Fitting a minibinder to an AraC/XylS-type helix-turn-helix domain

The site posed a problem of mixed chemistry: aliphatic and aromatic side chains lay among asparagines and charged groups, so a binder had to cover nonpolar surface while accommodating its polar neighbours. The target was the HTH araC/xylS-type domain of the uncharacterized HTH-type transcriptional regulator in the cgkA 5' region of Pseudoalteromonas carrageenovora.

Target sequence: QNAMLYIENNYFNDINIDTVAFSVGVSRSYLVKQFKLATNKTINNRIIEVRIEQAKKVLLKKSVTETAYEVGFNNSNYFATVFKKRTNYTPKQFKRT

Starting minibinder, 90 residues: SEEEKLKALLKRALEAKRRGEPYEDDVGFVVQYAANSGLLDKMLRIVAEAKPSKEELRGFIKALRAIAKEQDHPQVHEMIRIFEEALRRA

Predicted structure:
Amino acid sequence: QNAMLYIENNYFNDINIDTVAFSVGVSRSYLVKQFKLATNKTINNRIIEVRIEQAKKVLLKKSVTETAYEVGFNNSNYFATVFKKRTNYTPKQFKRT
Amino acid sequence: SEEEKLKALLKRALEAKRRGEPYEDDVGFVVQYAANSGLLDKMLRIVAEAKPSKEELRGFIKALRAIAKEQDHPQVHEMIRIFEEALRRA
């Protein structure tokens, strides 16, 4: 529960397993196991999922490149690849809809 | 540097596996960082320098295939090819 909240509030930053575990006060092994049990997802996948969900909102107001950076990507081509795989639309296509 | 951060992430994944801890998430972060930093073209060298055992490489390939089911994008598949080549050379 607390790990999900941390990810939702920090997705745009440099997050890794250690930062999440530290924030919620548990060992990294415990965090990884419990997160997978509760969500059926890896922490890495959840971070990407949150970033893409937020990107949908940011794209309404900003360019593709600005959106990628704002939601935590450092590479707009990688962002576009991930966005297309997760939404079935390129960021440019999505912005038009 | 970005290359040194990538090396540190790979080392962390190896340490988790060596301790018998879950490491799929760590492998996912290695893929994400390499793709986000544009370092996939250097990844074979970086893996080789870490000197993983064949067993460790097989485990990482299995983890990468699981990640590919969850996150089916070209950078994950390229990472699988990189680790398969590292295994061949090991």

All structures and all shifts in binding were predicted by computation, and none was checked by measurement.

At the start, the binder met the target mainly through helix 2 and a stretch running from helix 4 through a loop into helix 5. Each design was made from, and compared with, the best one so far, called the reference. Changes always refer to binder residues.

1. Note on Gln71→Tyr: predicted binding went up. In the loop after helix 4, the binder's glutamine had hydrogen-bonded to target Asn44. Tyrosine kept that bond and also lay against target Asn45, Ile48 and Arg86, while the binder backbone gained hydrogen bonds to target Asn44 and Asn75. The ring probably helped by covering more surface without giving up the polar contact. This design became the reference.

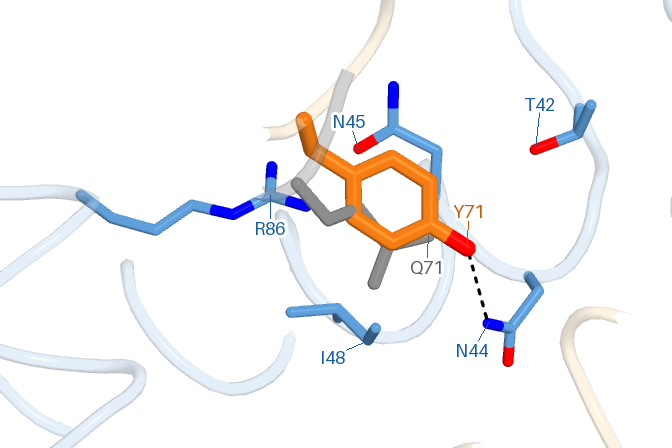
Gln71→Tyr beside target Asn44, Asn45, Ile48 and Arg86, with the old side chain gray, the new one orange and target residues blue. Here and below, any dashes link polar atoms that lie close in one sampled model; the text goes by what most predictions agree on, which may be fewer bonds.

2. As a result of Tyr33→Glu/Tyr71→Gln/His73→Tyr, a little predicted affinity was gained. Binder position 33, on helix 2, had no lasting target contact in either form. The restored Gln71 still reached target Asn44 and Asn45, but no longer Ile48 or Arg86. In the same loop, Tyr73 kept histidine's packing against target Val82 and Lys85 and its hydrogen bond to Arg86, though it left Ile48. These contacts did not explain the gain, and no single change could be credited. All three were carried forward.

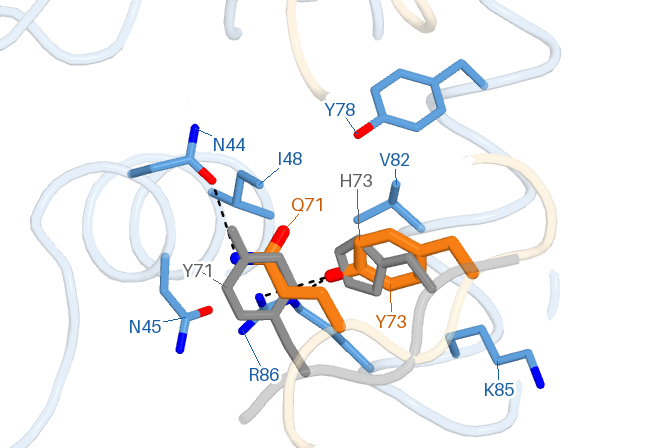
His73→Tyr and Tyr71→Gln with target Asn44, Asn45, Ile48, Val82, Lys85 and Arg86.

3. When Tyr73→Thr was built into the binder, the target was predicted to find it a looser partner. The short, branched threonine only grazed target Thr81, Val82 and Lys85, and the hydrogen bond to Arg86 disappeared. This loop position seemed to need the reach and flat surface of a ring. Tyrosine stayed.

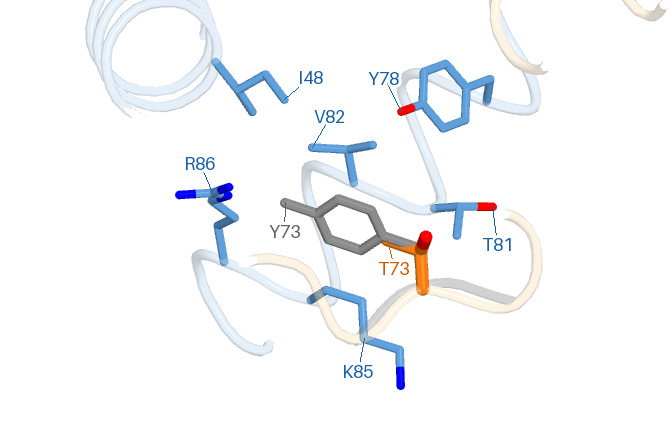
Tyr73→Thr with target Thr81, Val82, Lys85 and Arg86.

4. Next to the reference, the Glu21→Thr/Phe29→Asp/Ala35→Leu design was predicted to bind far worse. On binder helix 2, Phe29 had nestled among target Asn16, Ile17, Ile43, Asn44 and Ile47. Aspartate managed only contact with Ile17 and a hydrogen bond to Asn44. Binder Leu35 made the same contacts as alanine, and loop position 21 had no steady partner before or after. Placing a charge against the isoleucines was the likeliest cause, although it was not tested alone. None of the changes was kept.

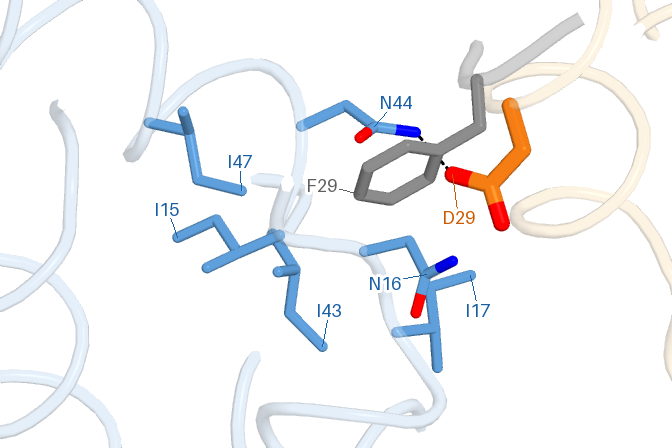
Phe29→Asp with target Asn16, Ile17, Ile43, Asn44 and Ile47.

5. Note on Lys5→His: predicted binding stayed about level. The lysine on binder helix 1 had formed a salt bridge with target Asp14, whereas histidine hydrogen-bonded to that residue and rested against it. One polar pairing apparently stood in for the other. The reference kept lysine.

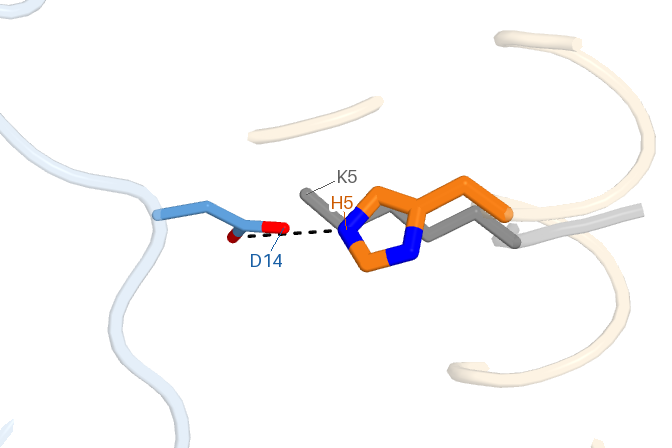
Lys5→His beside target Asp14.

6. As a result of Pro22→Gln, modelled affinity was probably lost. In the loop before binder helix 2, proline had touched target Lys33, and glutamine touched Val32 instead. Binder Glu21 gained a salt bridge to target Arg28, with no evident net benefit. Proline restricts backbone motion, so it may have held the approach to helix 2 in shape. It was retained.

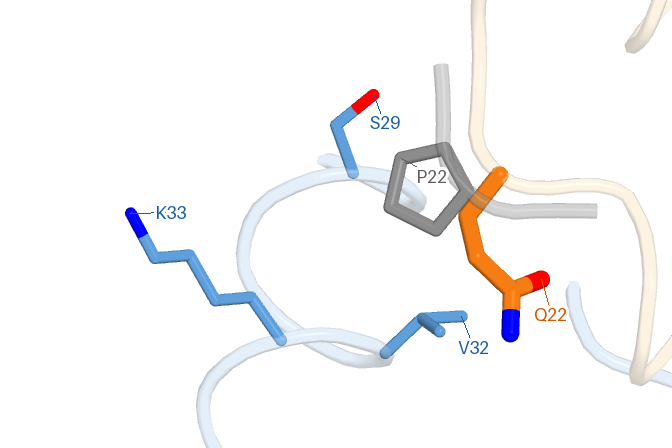
Pro22→Gln with target Ser29, Val32 and Lys33.

7. With Phe29→Val engineered in, the binder was computed to be a looser partner. Valine reached target Ile15 and Ile17 but missed Asn16, Ile43, Asn44 and Ile47, which the ring had covered. Because this change came alone and added no charge, it suggested that nonpolar character was insufficient here and that size and shape mattered too. Phenylalanine stayed.

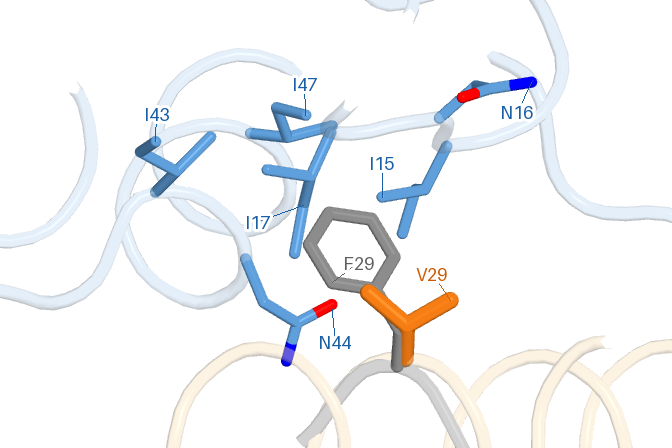
Phe29→Val with target Ile15, Ile17, Ile43 and Ile47.

8. Compared with the reference, the Glu70→Lys design was expected to bind far worse. The glutamate on binder helix 4 had hydrogen-bonded to target Asn45. With lysine, the binder could not be placed reliably on the target, so no new contacts could be interpreted. Reversing the charge removed a hydrogen-bond acceptor and may also have brought repulsion from the target's basic side chains. The change was dropped.

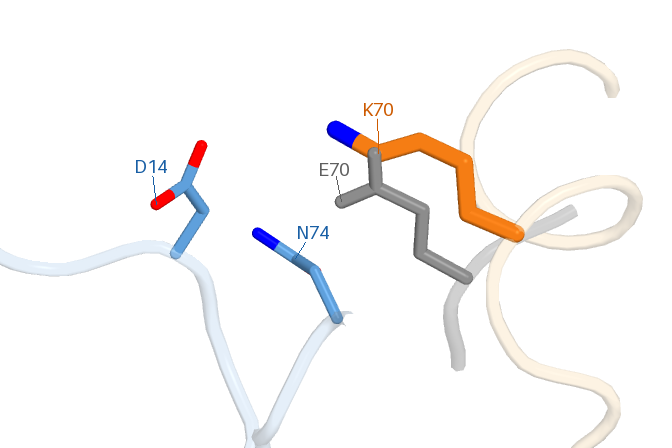
Glu70→Lys, with the earlier binder superimposed on the new pose and target Asp14 and Asn74 drawn.

9. Note on Gln75→Glu: computed binding hardly moved. At this position on binder helix 5, both side chains leaned on target Tyr78. They are nearly alike in length and shape, which may have mattered more to the contact than their difference in charge. The reference kept glutamine.

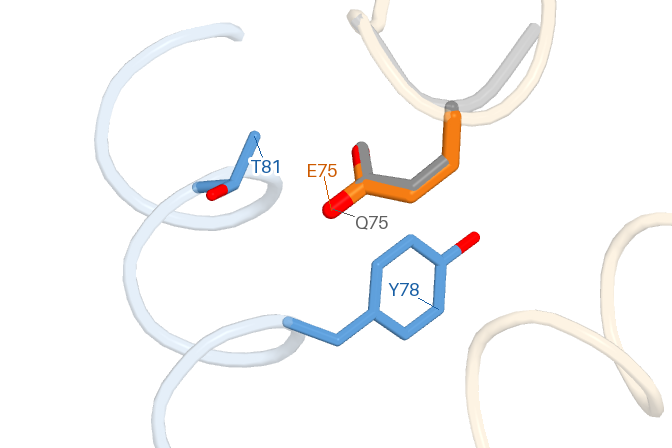
Gln75→Glu with target Tyr78 and Thr81.

10. As a result of Lys17→Leu/Tyr73→His/Gln75→Glu, predicted affinity was neither clearly gained nor lost. Binder position 17, on helix 1, made no persistent contact either way, and Glu75 again met target Tyr78. His73 preserved tyrosine's contacts with target Val82, Lys85 and Arg86 and added Ile48. Read alongside the threonine result, this suggested that either ring able to hydrogen-bond could serve at position 73. The reference was unchanged.

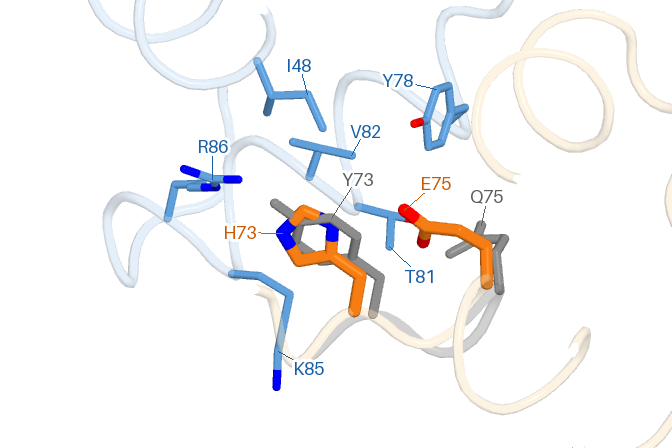
Tyr73→His and Gln75→Glu with target Ile48, Tyr78, Val82, Lys85 and Arg86.

11. Once Gly28→Asp/Phe29→Asp/Ala35→Leu was introduced, the binder was predicted to be a much looser partner. All three lay on helix 2. Where glycine had only brushed target Asn44, binder Asp28 hydrogen-bonded to it and to Thr42. Binder Asp29 traded the ring's packing for a salt bridge to target Arg28 and a hydrogen bond to Asn44. Binder Leu35 stayed on target Tyr78 but lost the backbone bond to Asn75. The new polar contacts apparently could not repay the uncovered isoleucines and the cost of stripping water from adjacent carboxylates, though the effects were not separated. Nothing was carried forward.

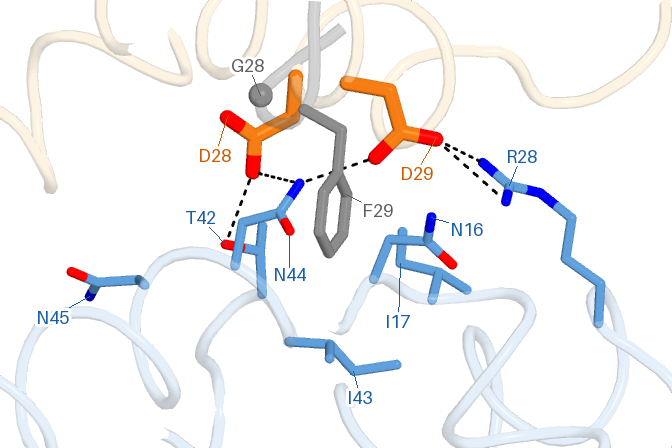
Phe29→Asp and Gly28→Asp with target Ile17, Arg28, Thr42 and Asn44.

12. Next to the reference, the Glu21→Thr/Gly28→Gln/Gln32→Trp design bound about equally well in the prediction. On binder helix 2, Gln28 settled against target Thr42 and Asn44 and hydrogen-bonded to the former. Binder Trp32 kept glutamine's packing with target Ile48 and Tyr78 and extended it to Arg51 and Phe73, but gave up the hydrogen bond to Tyr78. Binder position 21 still lacked a steady contact, and Glu70 lost its bond to target Asn45. Gains and losses may have cancelled. The reference stood.

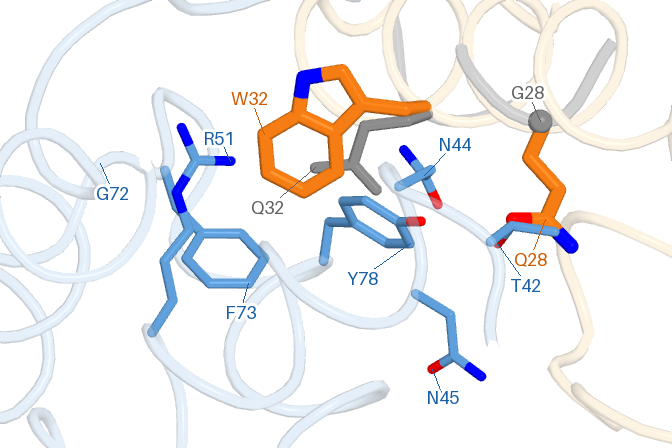
Gln32→Trp and Gly28→Gln with target Thr42, Asn44, Arg51, Phe73 and Tyr78.

13. Note on Glu2→Arg/Phe29→Asp/Gln71→Tyr: predicted binding fell sharply. Binder position 2, on helix 1, only skimmed target Asn74 in either form. Binder Asp29 touched target Ile17 and paired with Arg28 and Asn44, but left Ile43 and Ile47. Binder Tyr71 this time met only target Asn45, lacking the wider contacts it had made in design 1. Aspartate at position 29 was the common thread with designs 4 and 11, which made it the leading suspect. The changes were discarded.

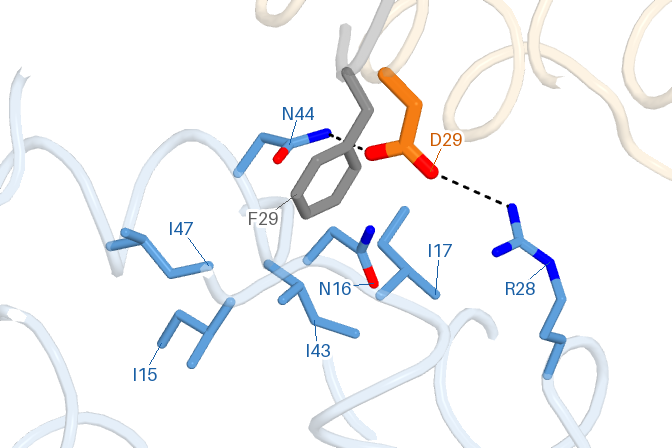
Phe29→Asp with target Ile17, Arg28, Ile43, Asn44 and Ile47.

14. As a result of Arg12→Lys, predicted affinity was gained. The arginine on binder helix 1 had formed a salt bridge with target Asp18 while lying near the positive charge of target Arg28. Lysine kept the bridge without that close approach, and no other contact changed. Relief of repulsion was a plausible reason, although the same approach had also vanished, amid other shifts and without benefit, in designs 5, 6 and 9. This design became the reference.

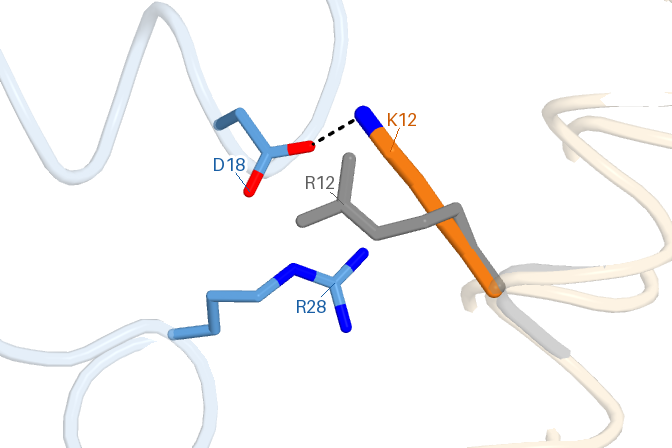
Arg12→Lys with target Asp18 and Arg28.

15. With Gln75→Asp built in, the target was expected to find the binder a far looser partner. Aspartate still touched target Tyr78, but binder Asp25, Phe29 and Asn36 lost contact with target Val32, Ile43 and Phe73, respectively, and binder Lys12 came near target Arg28. Since glutamate had been tolerated, negative charge alone was an unlikely cause. Holding that charge on a shorter side chain may have disturbed the seating of the binder. Glutamine stayed.

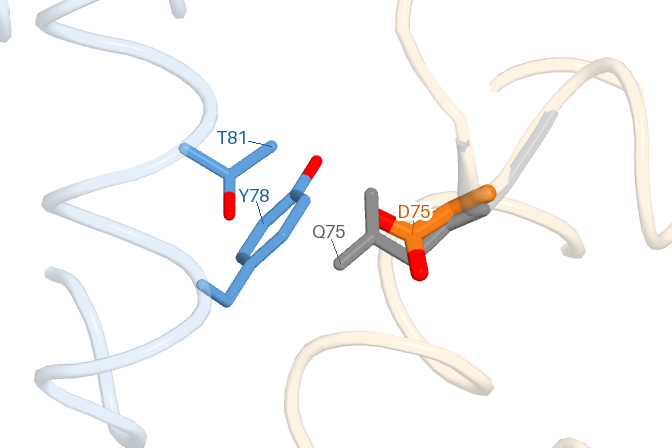
Gln75→Asp with target Tyr78 and Thr81.

The best design overall was design 14, which differed from the start by Arg12→Lys/Tyr33→Glu/His73→Tyr, position 71 having returned to glutamine. It was predicted to bind far better than the starting minibinder, and its interface was modelled with moderate confidence.

Final sequence: SEEEKLKALLKKALEAKRRGEPYEDDVGFVVQEAANSGLLDKMLRIVAEAKPSKEELRGFIKALRAIAKEQDYPQVHEMIRIFEEALRRA

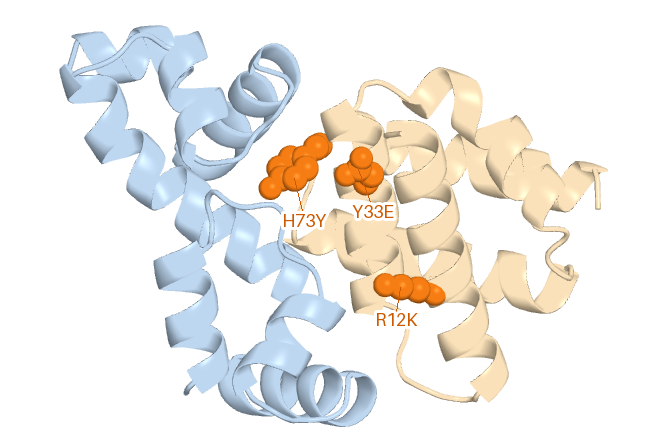
The final complex, with the target pale blue, the binder pale orange and the side chains from Arg12→Lys/Tyr33→Glu/His73→Tyr as orange spheres.

The predictions favored a large nonpolar ring at binder position 29, covering target Ile17, Ile43 and Ile47, and a hydrogen-bonding ring at 73, tyrosine or histidine, against target Val82, Lys85 and Arg86. They favored glutamate at 70, which in the final model met target Asn45 and Lys36, and lysine over arginine at 12, opposite target Asp18. Glutamine or glutamate suited position 75 beside target Tyr78, glutamine or tyrosine could bond from 71 to target Asn44, and proline was probably preferable at 22. Binder Asp25, Asp26, Asn36 and Asp72 supplied further polar contacts but were never varied. The predictions argued against small side chains at 29 or 73, lysine at 70, aspartate at 75 and, judging from combined changes, aspartate at 29. Extra hydrogen bonds or bulk brought no assured gain, and the favored binder kept the target's nonpolar patches covered while pairing with the charges around them.